Designing a nanobody against a Croceicoccus pelagius antitoxin protein

Target sequence: MLSANVAIGIRQVTRNFLYSPAELTDRLDLHFNEATVLKLNKLKTRALLSSIVDDLRVIVGDRSVVNWIRASNPSFEGRSAIEVMLGDAHGVERVQRYVKAVAINPW

Starting nanobody sequence: DVQLVESGGGLVQPGGSLRLSCAASESISSFLSMAWYRQGPGEQRELVAVILLGGKTFYADSVKGRFTISRDNAKNMVYLLMSNLRPEDTAVYYCNRGSRGPWGQGTQVTVSS

The target is the Antitoxin Xre/MbcA/ParS-like toxin-binding domain-containing protein of Croceicoccus pelagius, or possibly one domain of it. Every structure and outcome here is a model's prediction, untested by experiment. Residues are numbered sequentially along each chain, without an antibody numbering scheme.

The site is largely nonpolar. Target helices supply Leu56, Ile59, Val60, Trp68, Tyr98, Val99 and Val102, while target loops supply Asn73, Pro74, Pro106 and Trp107. The starting nanobody meets this surface mainly through its CDR1 and CDR2 loops, helped by framework residues Val2 and Leu47. Each mutant is made from the running best, initially the starting design, and compared with it.

1. K56S shortens the binder's Lys56, a CDR2 residue with no lasting target contact. True or false: this costs the nanobody some of its binding? Prediction: true, and the loss is large. The mutant finds no reliable placement on the target, which the contacts do not explain. A residue can evidently matter without touching the partner, and the starting design remains the running best.

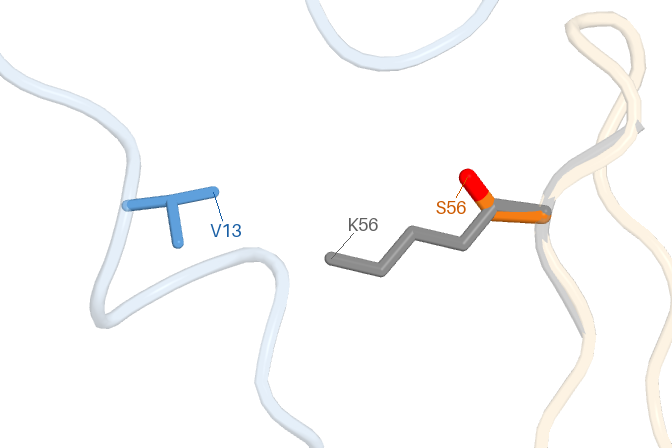
K56S near target Val13, with the mutant overlaid on the earlier pose, the old side chain gray, the new one orange and target residues blue. These views use one predicted model apiece and draw its polar contacts as dashes; the text follows the consensus of the predictions, so the two can differ.

2. L52F puts an aromatic ring in CDR2, where the binder's Leu52 rests against target Ile59 and Pro106. Is this mutant worth pursuing for binding? Prediction: no, it binds much worse. No convincing complex emerges, so Leu52 stays. Phenylalanine is also hydrophobic, which suggests that shape matters here: a broad, rigid ring may not fit where a branched chain does.

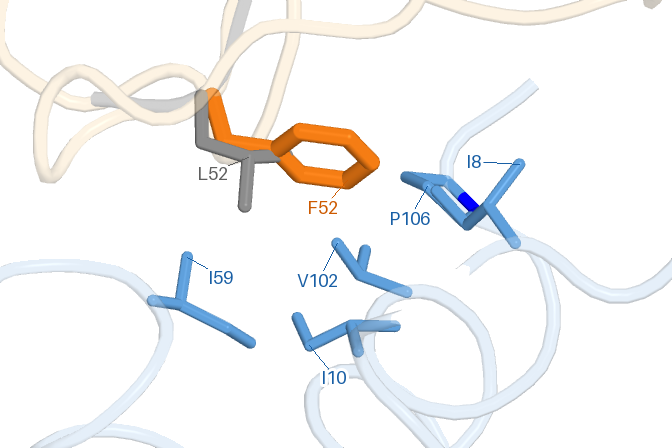
L52F overlaid on the earlier pose, among target Ile8, Ile10, Ile59, Val102 and Pro106.

3. S30Y/L32I alters the binder's CDR1 twice. Ser30 makes a backbone hydrogen bond to target Trp68 and touches Asn73, while Leu32 nestles among target Leu56, Ile59, Trp68, Tyr98, Val99 and Val102. Does the pair raise binding? Prediction: it doesn't; it lowers it sharply. The binding mode becomes uncertain and the pair is dropped. Tyrosine may be too bulky, or isoleucine may branch too near the backbone, but this mutant cannot separate the two.

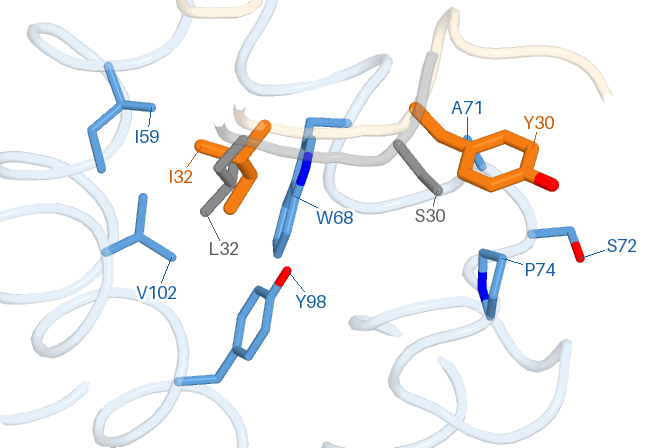
S30Y/L32I with target Ile59, Trp68, Pro74, Tyr98 and Val102.

4. L52D gives the binder a short, acidic side chain in place of the leucine touching target Ile59 and Pro106. How does this affect the thermodynamic favourability of binding? Prediction: it goes down steeply. The mutant has no dependable pose and is discarded. Aspartate is costly to strip of water, and these nonpolar neighbours probably offer nothing in return.

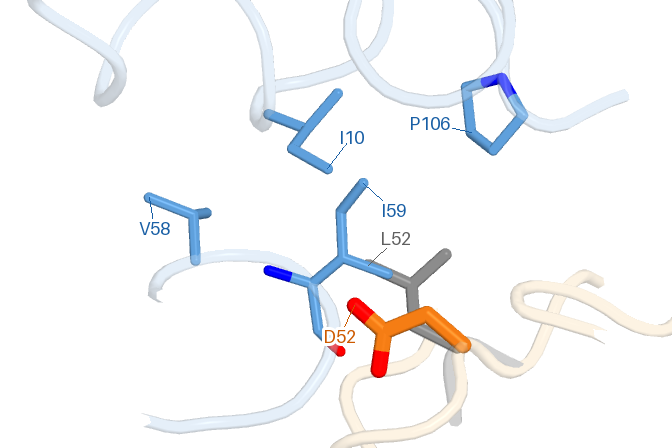
L52D overlaid on the earlier pose, beside target Ile10, Val58, Ile59 and Pro106.

5. L52R places a long, positively charged side chain at that same contact with target Ile59 and Pro106. Is it an improvement over the running best? Prediction: no, it is a big step backward. Again the complex is poorly defined, and leucine is retained. With a ring and both charges disfavoured, this position seems to need a nonpolar side chain of moderate size.

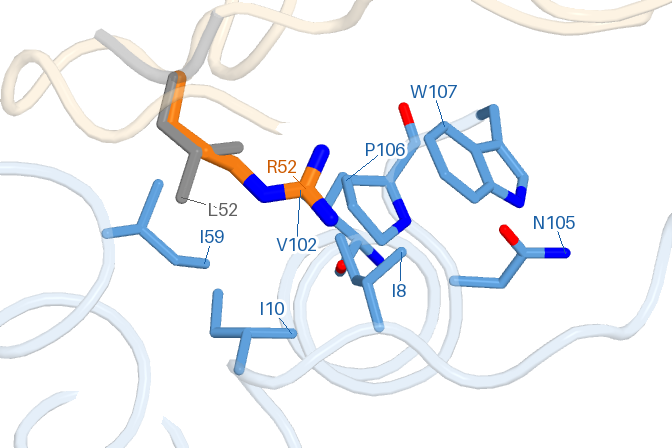
L52R overlaid on the earlier pose, among target Ile8, Ile59, Val102, Pro106 and Trp107.

6. G98R adds a side chain in CDR3, where the binder's Gly98 only grazes target Pro106 and Trp107. True or false: the mutation weakens binding? Prediction: false; binding improves. Arg98 now lies against both residues, and the binder's Phe58 gains contact with target Pro106. Arginine's long stem and flat tip probably cover surface that glycine leaves bare. This mutant becomes the running best.

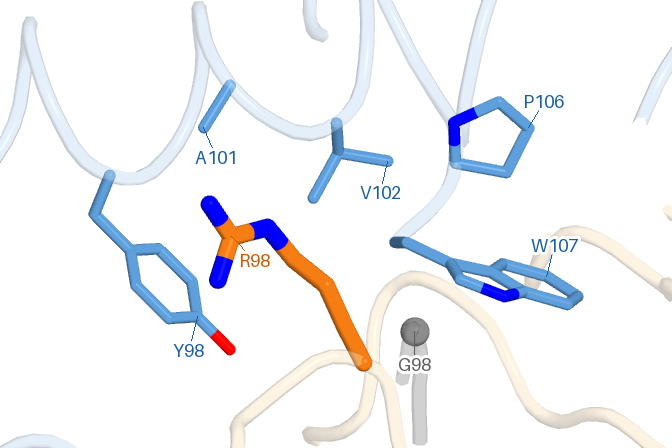
G98R with target Tyr98, Ala101, Val102, Pro106 and Trp107.

7. A35V/L53Y enlarges two binder residues: Ala35 in CDR1, which makes no persistent target contact, and Leu53 in CDR2, which touches target Val60. Is the pair worth pursuing? Prediction: no, it binds far worse. Tyr53 keeps Val60 and also reaches target Trp68, while Val35 stays off the target. The added contact does not explain the loss, and either mutation could be responsible. Neither is kept.

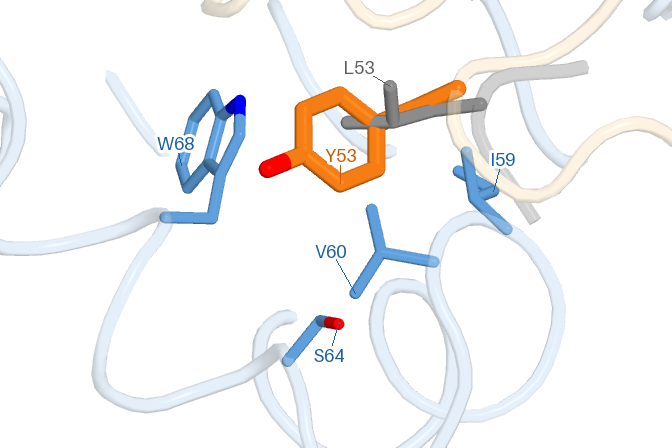
The L53Y mutation with target Ile59, Val60, Ser64 and Trp68.

8. S30T adds a methyl group to the binder's Ser30, whose backbone bonds to target Trp68 and which leans on Asn73. Say whether this raises binding. Prediction: it does. Thr30 preserves both interactions and now packs against Trp68 too, while the binder's Arg97 gains a hydrogen bond to target Tyr98. The methyl plausibly snugs up the fit without sacrificing the hydroxyl. S30T joins G98R in the running best.

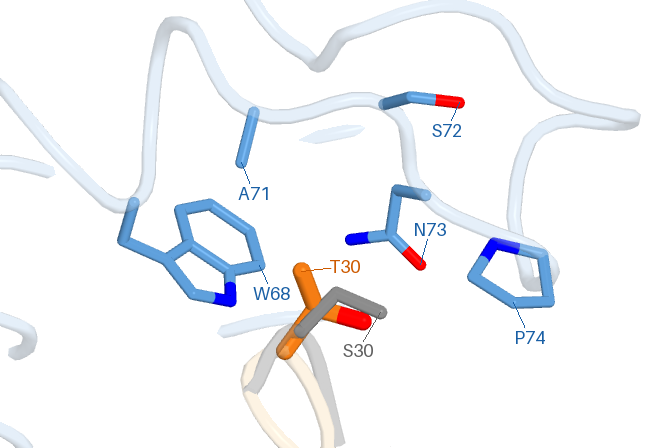
S30T with target Trp68, Ala71, Ser72, Asn73 and Pro74.

9. G54V/G101P replaces two binder glycines. Gly54 in CDR2 shares a backbone-to-backbone hydrogen bond with target Ile59, and Gly101 in CDR3 has no stable target contact. What happens to the favourability of binding? Prediction: it is about the same. Val54 keeps the bond and adds packing on target Ile59 and Val60, Pro101 stays clear, and the binder's Arg97 loses its bond to target Tyr98. Gains and losses may cancel, and the running best is unchanged.

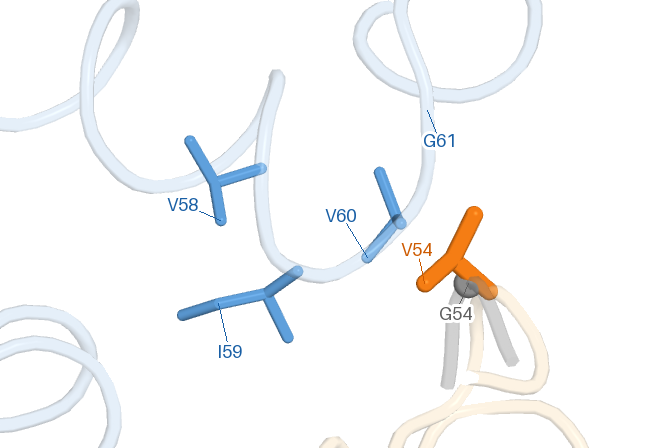
The G54V mutation with target Val58, Ile59, Val60 and Gly61.

10. L32K/R98K introduces two lysines into the binder. Leu32 currently sits among target Ile59, Trp68, Tyr98, Val99 and Val102, while Arg98 touches target Trp107 and hydrogen-bonds to the backbone of Asn105 and Pro106. Does this improve on the running best? Prediction: no, it falls far behind. With no credible pose, the mutant is set aside. Burying a charge in the hydrophobic pocket is a likely cost, but lysine also lacks arginine's flat, multiply bonding tip, so the blame cannot be assigned.

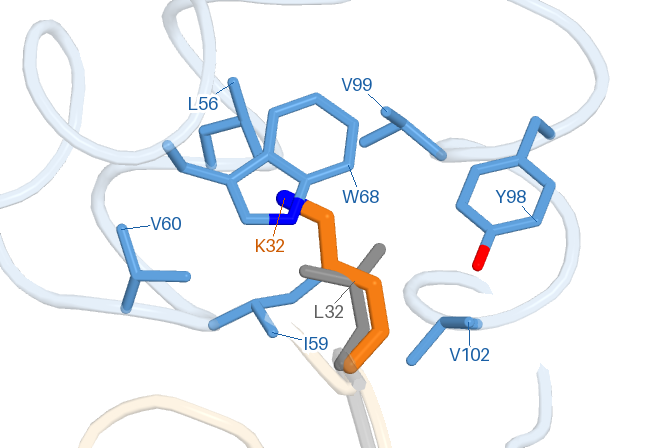
The L32K mutation overlaid on the earlier pose, among target Leu56, Ile59, Trp68, Tyr98, Val99 and Val102.

11. F31Y/F58I changes two binder phenylalanines: Phe31 in CDR1, which touches target Pro74, and Phe58 in CDR2, which lies on target Trp107. True or false: the pair costs binding? Prediction: false; it gains binding. Tyr31 has no regular target contact, while Ile58 keeps Trp107 and adds target Ile8. The binder's Ser33 and Val50 recover their starting contacts with target Pro106, including Ser33's hydrogen bond to its backbone. A smaller residue at 58 may let this region settle closer, although neither mutation is tested alone. Both enter the running best.

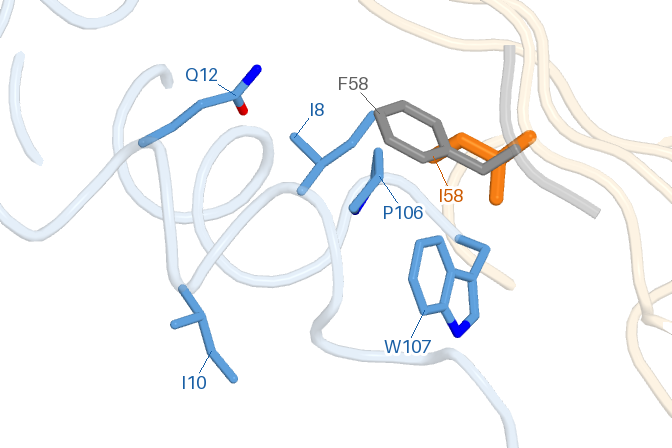
The F58I mutation with target Ile8, Ile10, Gln12, Pro106 and Trp107.

12. T30S/L52F removes a methyl from the binder's Thr30, now hydrogen-bonded to target Trp68 and Asn73, and enlarges its Leu52, now touching target Ile8, Ile59 and Pro106. Is this combination worth pursuing? Prediction: no, it binds much worse. The model cannot place it with confidence, and it is not kept. L52F alone behaves the same way in mutant 2, making the ring the likelier cause, though the serine may contribute.

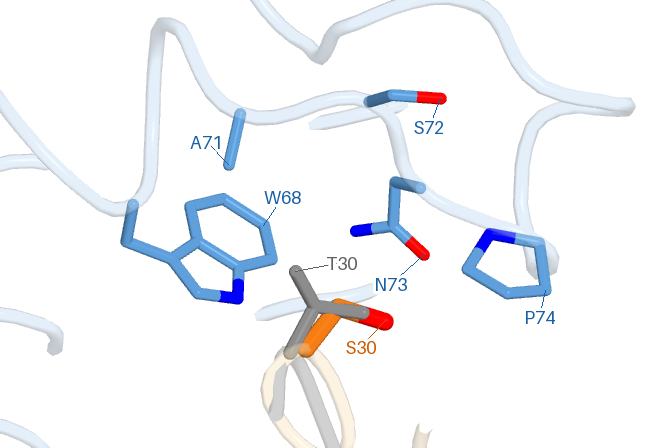
The T30S mutation overlaid on the earlier pose, beside target Trp68, Ser72, Asn73 and Pro74.

13. G54V now comes alone, at the binder glycine whose backbone pairs with target Ile59. Does it raise binding? Prediction: it doesn't; it lowers it greatly. Val54 holds the bond and touches target Ile59 and Val60, but the binder's Leu32 loses target Leu56. Valine may shift the neighbouring loops. Since mutant 9 is neutral, any such cost seems to depend on G101P or on the residues at 31 and 58. Gly54 stays.

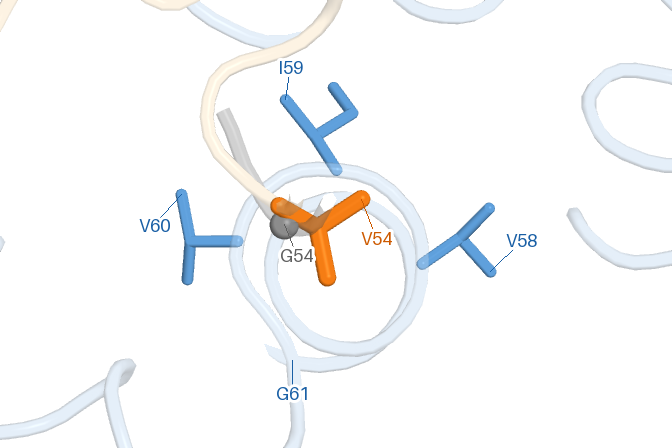
G54V with target Val58, Ile59, Val60 and Gly61.

14. G54V/R97Y combines that change beside target Ile59 with one in the binder's CDR3, where Arg97 now hydrogen-bonds to target Ser75. How is the favourability of binding affected? Prediction: it drops a long way. Val54 makes the same contacts as before, Tyr97 only brushes Ser75, and the binder's Tyr31 picks up target Pro74. Mutant 13 suggests that valine is enough to account for the drop. The pair is left behind.

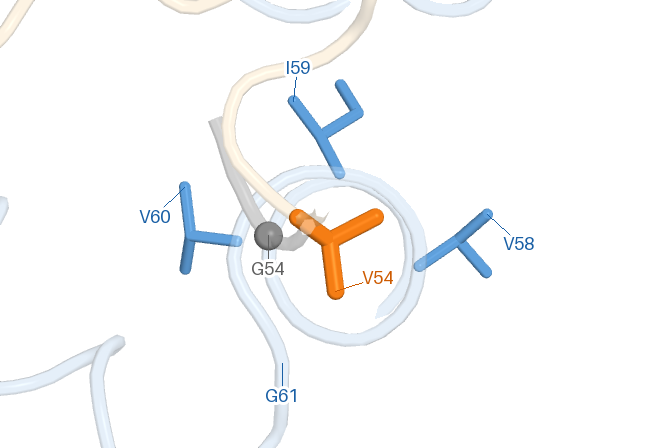
The G54V mutation of this pair, with target Val58, Ile59, Val60 and Gly61.

15. R97Y by itself replaces the binder arginine that bonds to target Ser75. Is it an improvement over the running best? Prediction: no, it is on par. Tyr97 hydrogen-bonds to target Tyr98 instead, and the binder's Leu32 loses touch with target Val99. One polar contact apparently substitutes for another, which further implicates valine in mutant 14. The running best keeps Arg97.

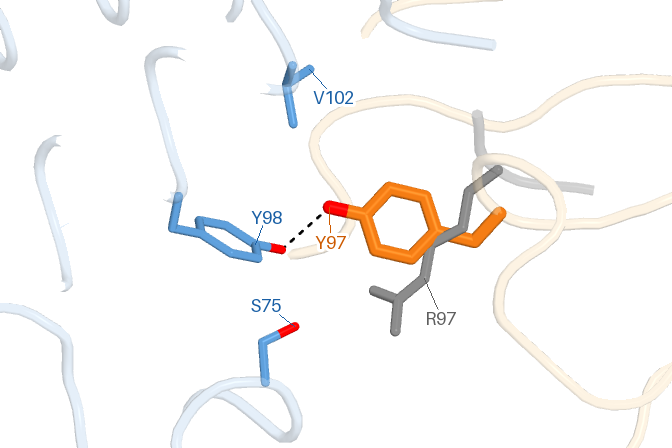
R97Y with target Ser75, Tyr98 and Val102.

16. R98Y replaces the binder's Arg98, which by now spans target Ala101, Val102, Pro106 and Trp107 and bonds to the backbone of Asn105. True or false: this costs binding? Prediction: true, a great deal is lost. The new tyrosine touches only Pro106, and the binder's Ser33 and Val50 lose their hold on that proline. A stiff ring probably cannot follow arginine's path along the surface, and the mutation is rejected.

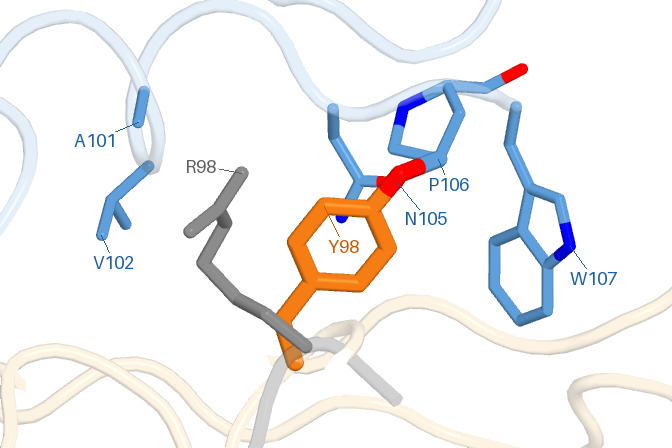
R98Y with target Ala101, Val102, Asn105, Pro106 and Trp107.

17. R98D shortens the same binder residue and reverses its charge, where it covers target Ala101, Val102, Pro106 and Trp107 and bonds to Asn105. Is this mutant worth pursuing? Prediction: no, it binds far worse. No well-defined complex results, so arginine stays. Aspartate likely lacks the reach, and its carboxylate cannot donate a hydrogen bond to a backbone carbonyl.

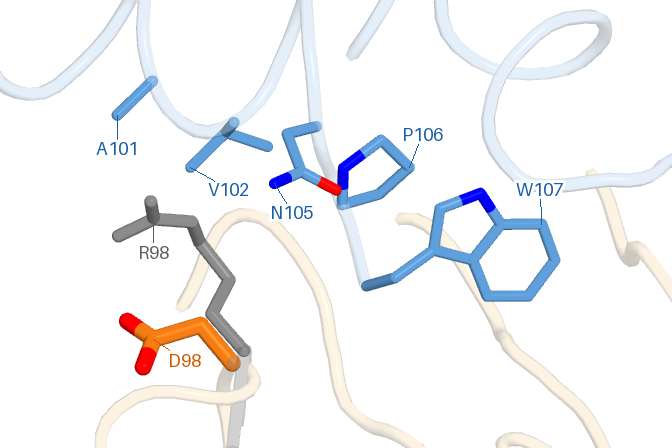
R98D overlaid on the earlier pose, beside target Ala101, Val102, Asn105, Pro106 and Trp107.

18. R98I offers that mostly nonpolar target patch, from Ala101 to Trp107, a branched hydrocarbon in place of the binder's arginine. Say whether this raises binding. Prediction: it doesn't; binding falls sharply. The pose is again unresolved, and the mutant is dropped. Hydrophobicity alone seems insufficient, with arginine probably favoured for combining length, flexibility and hydrogen-bond donors.

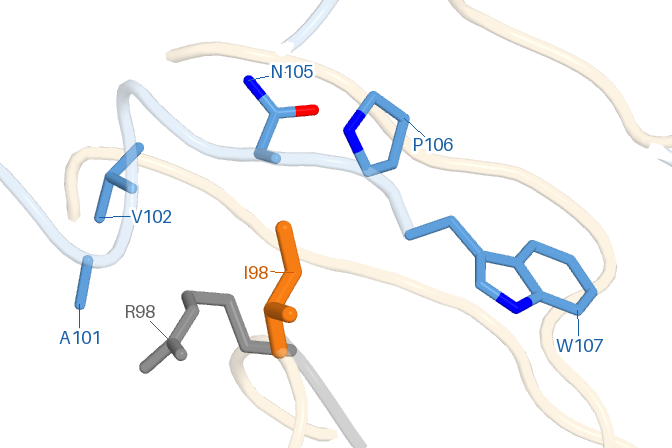
R98I overlaid on the earlier pose, beside target Ala101, Val102, Asn105, Pro106 and Trp107.

19. T30G removes the side chain of the binder's Thr30, which bonds through its backbone to target Trp68 and both bonds to and packs against Asn73. How does the favourability of binding respond? Prediction: it goes down markedly. Gly30 makes backbone hydrogen bonds to both residues but loses the packing. The binder's Tyr31 gains target Pro74, and its Arg97 lets go of target Ser75. Backbone bonds seem unable to replace threonine's fit, and glycine may also loosen CDR1. Thr30 stays.

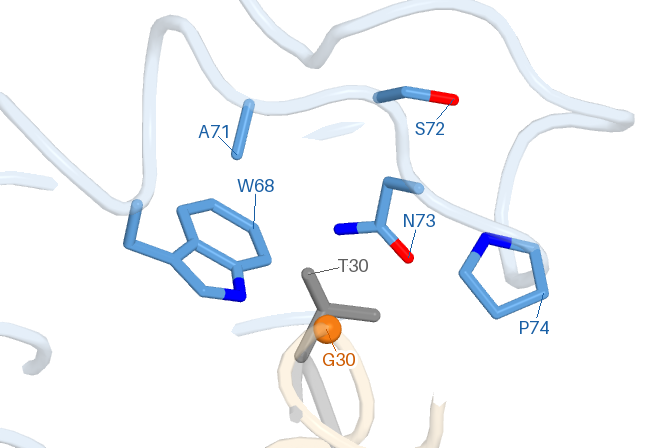
T30G with target Trp68, Ala71, Ser72, Asn73 and Pro74.

The overall best is mutant 11, carrying S30T/F31Y/F58I/G98R. It is predicted to bind far better than the starting design, with a confidently modelled interface.

Final nanobody sequence: DVQLVESGGGLVQPGGSLRLSCAASESISTYLSMAWYRQGPGEQRELVAVILLGGKTIYADSVKGRFTISRDNAKNMVYLLMSNLRPEDTAVYYCNRRSRGPWGQGTQVTVSS

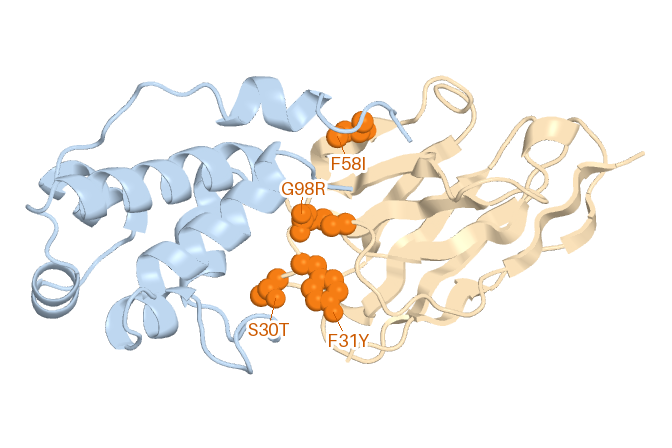
The whole final complex, with the target pale blue, the binder pale orange and side chains that differ from the start shown as orange spheres.

What does this target want from a binder? The predictions favor closely fitted aliphatic side chains at the centre. Binder Leu32 fills the pocket formed by target Leu56, Ile59, Trp68, Tyr98, Val99 and Val102, although it is only ever mutated as part of a pair. Binder Leu52 bridges target Ile8, Ile59 and Pro106, and Leu53 covers target Val60. Binder Leu47, Val50 and Ile58 gather around target Trp107, with Ile58's benefit seen only alongside Tyr31.

Around this core, the predictions favor residues that both pack and hydrogen-bond: binder Thr30 at target Trp68 and Asn73, Ser33 at target Pro106, and Arg98 along the target's end from Ala101 to Trp107. Glycine is the safer choice at binder position 54, while position 97 accepts arginine or tyrosine.

The predictions argue against phenylalanine or a charge at binder position 52, against tyrosine, aspartate or isoleucine at 98, and against glycine at 30. They also caution against assuming that a residue off the interface, such as binder Lys56, is free to change, or that an extra contact must raise the predicted affinity.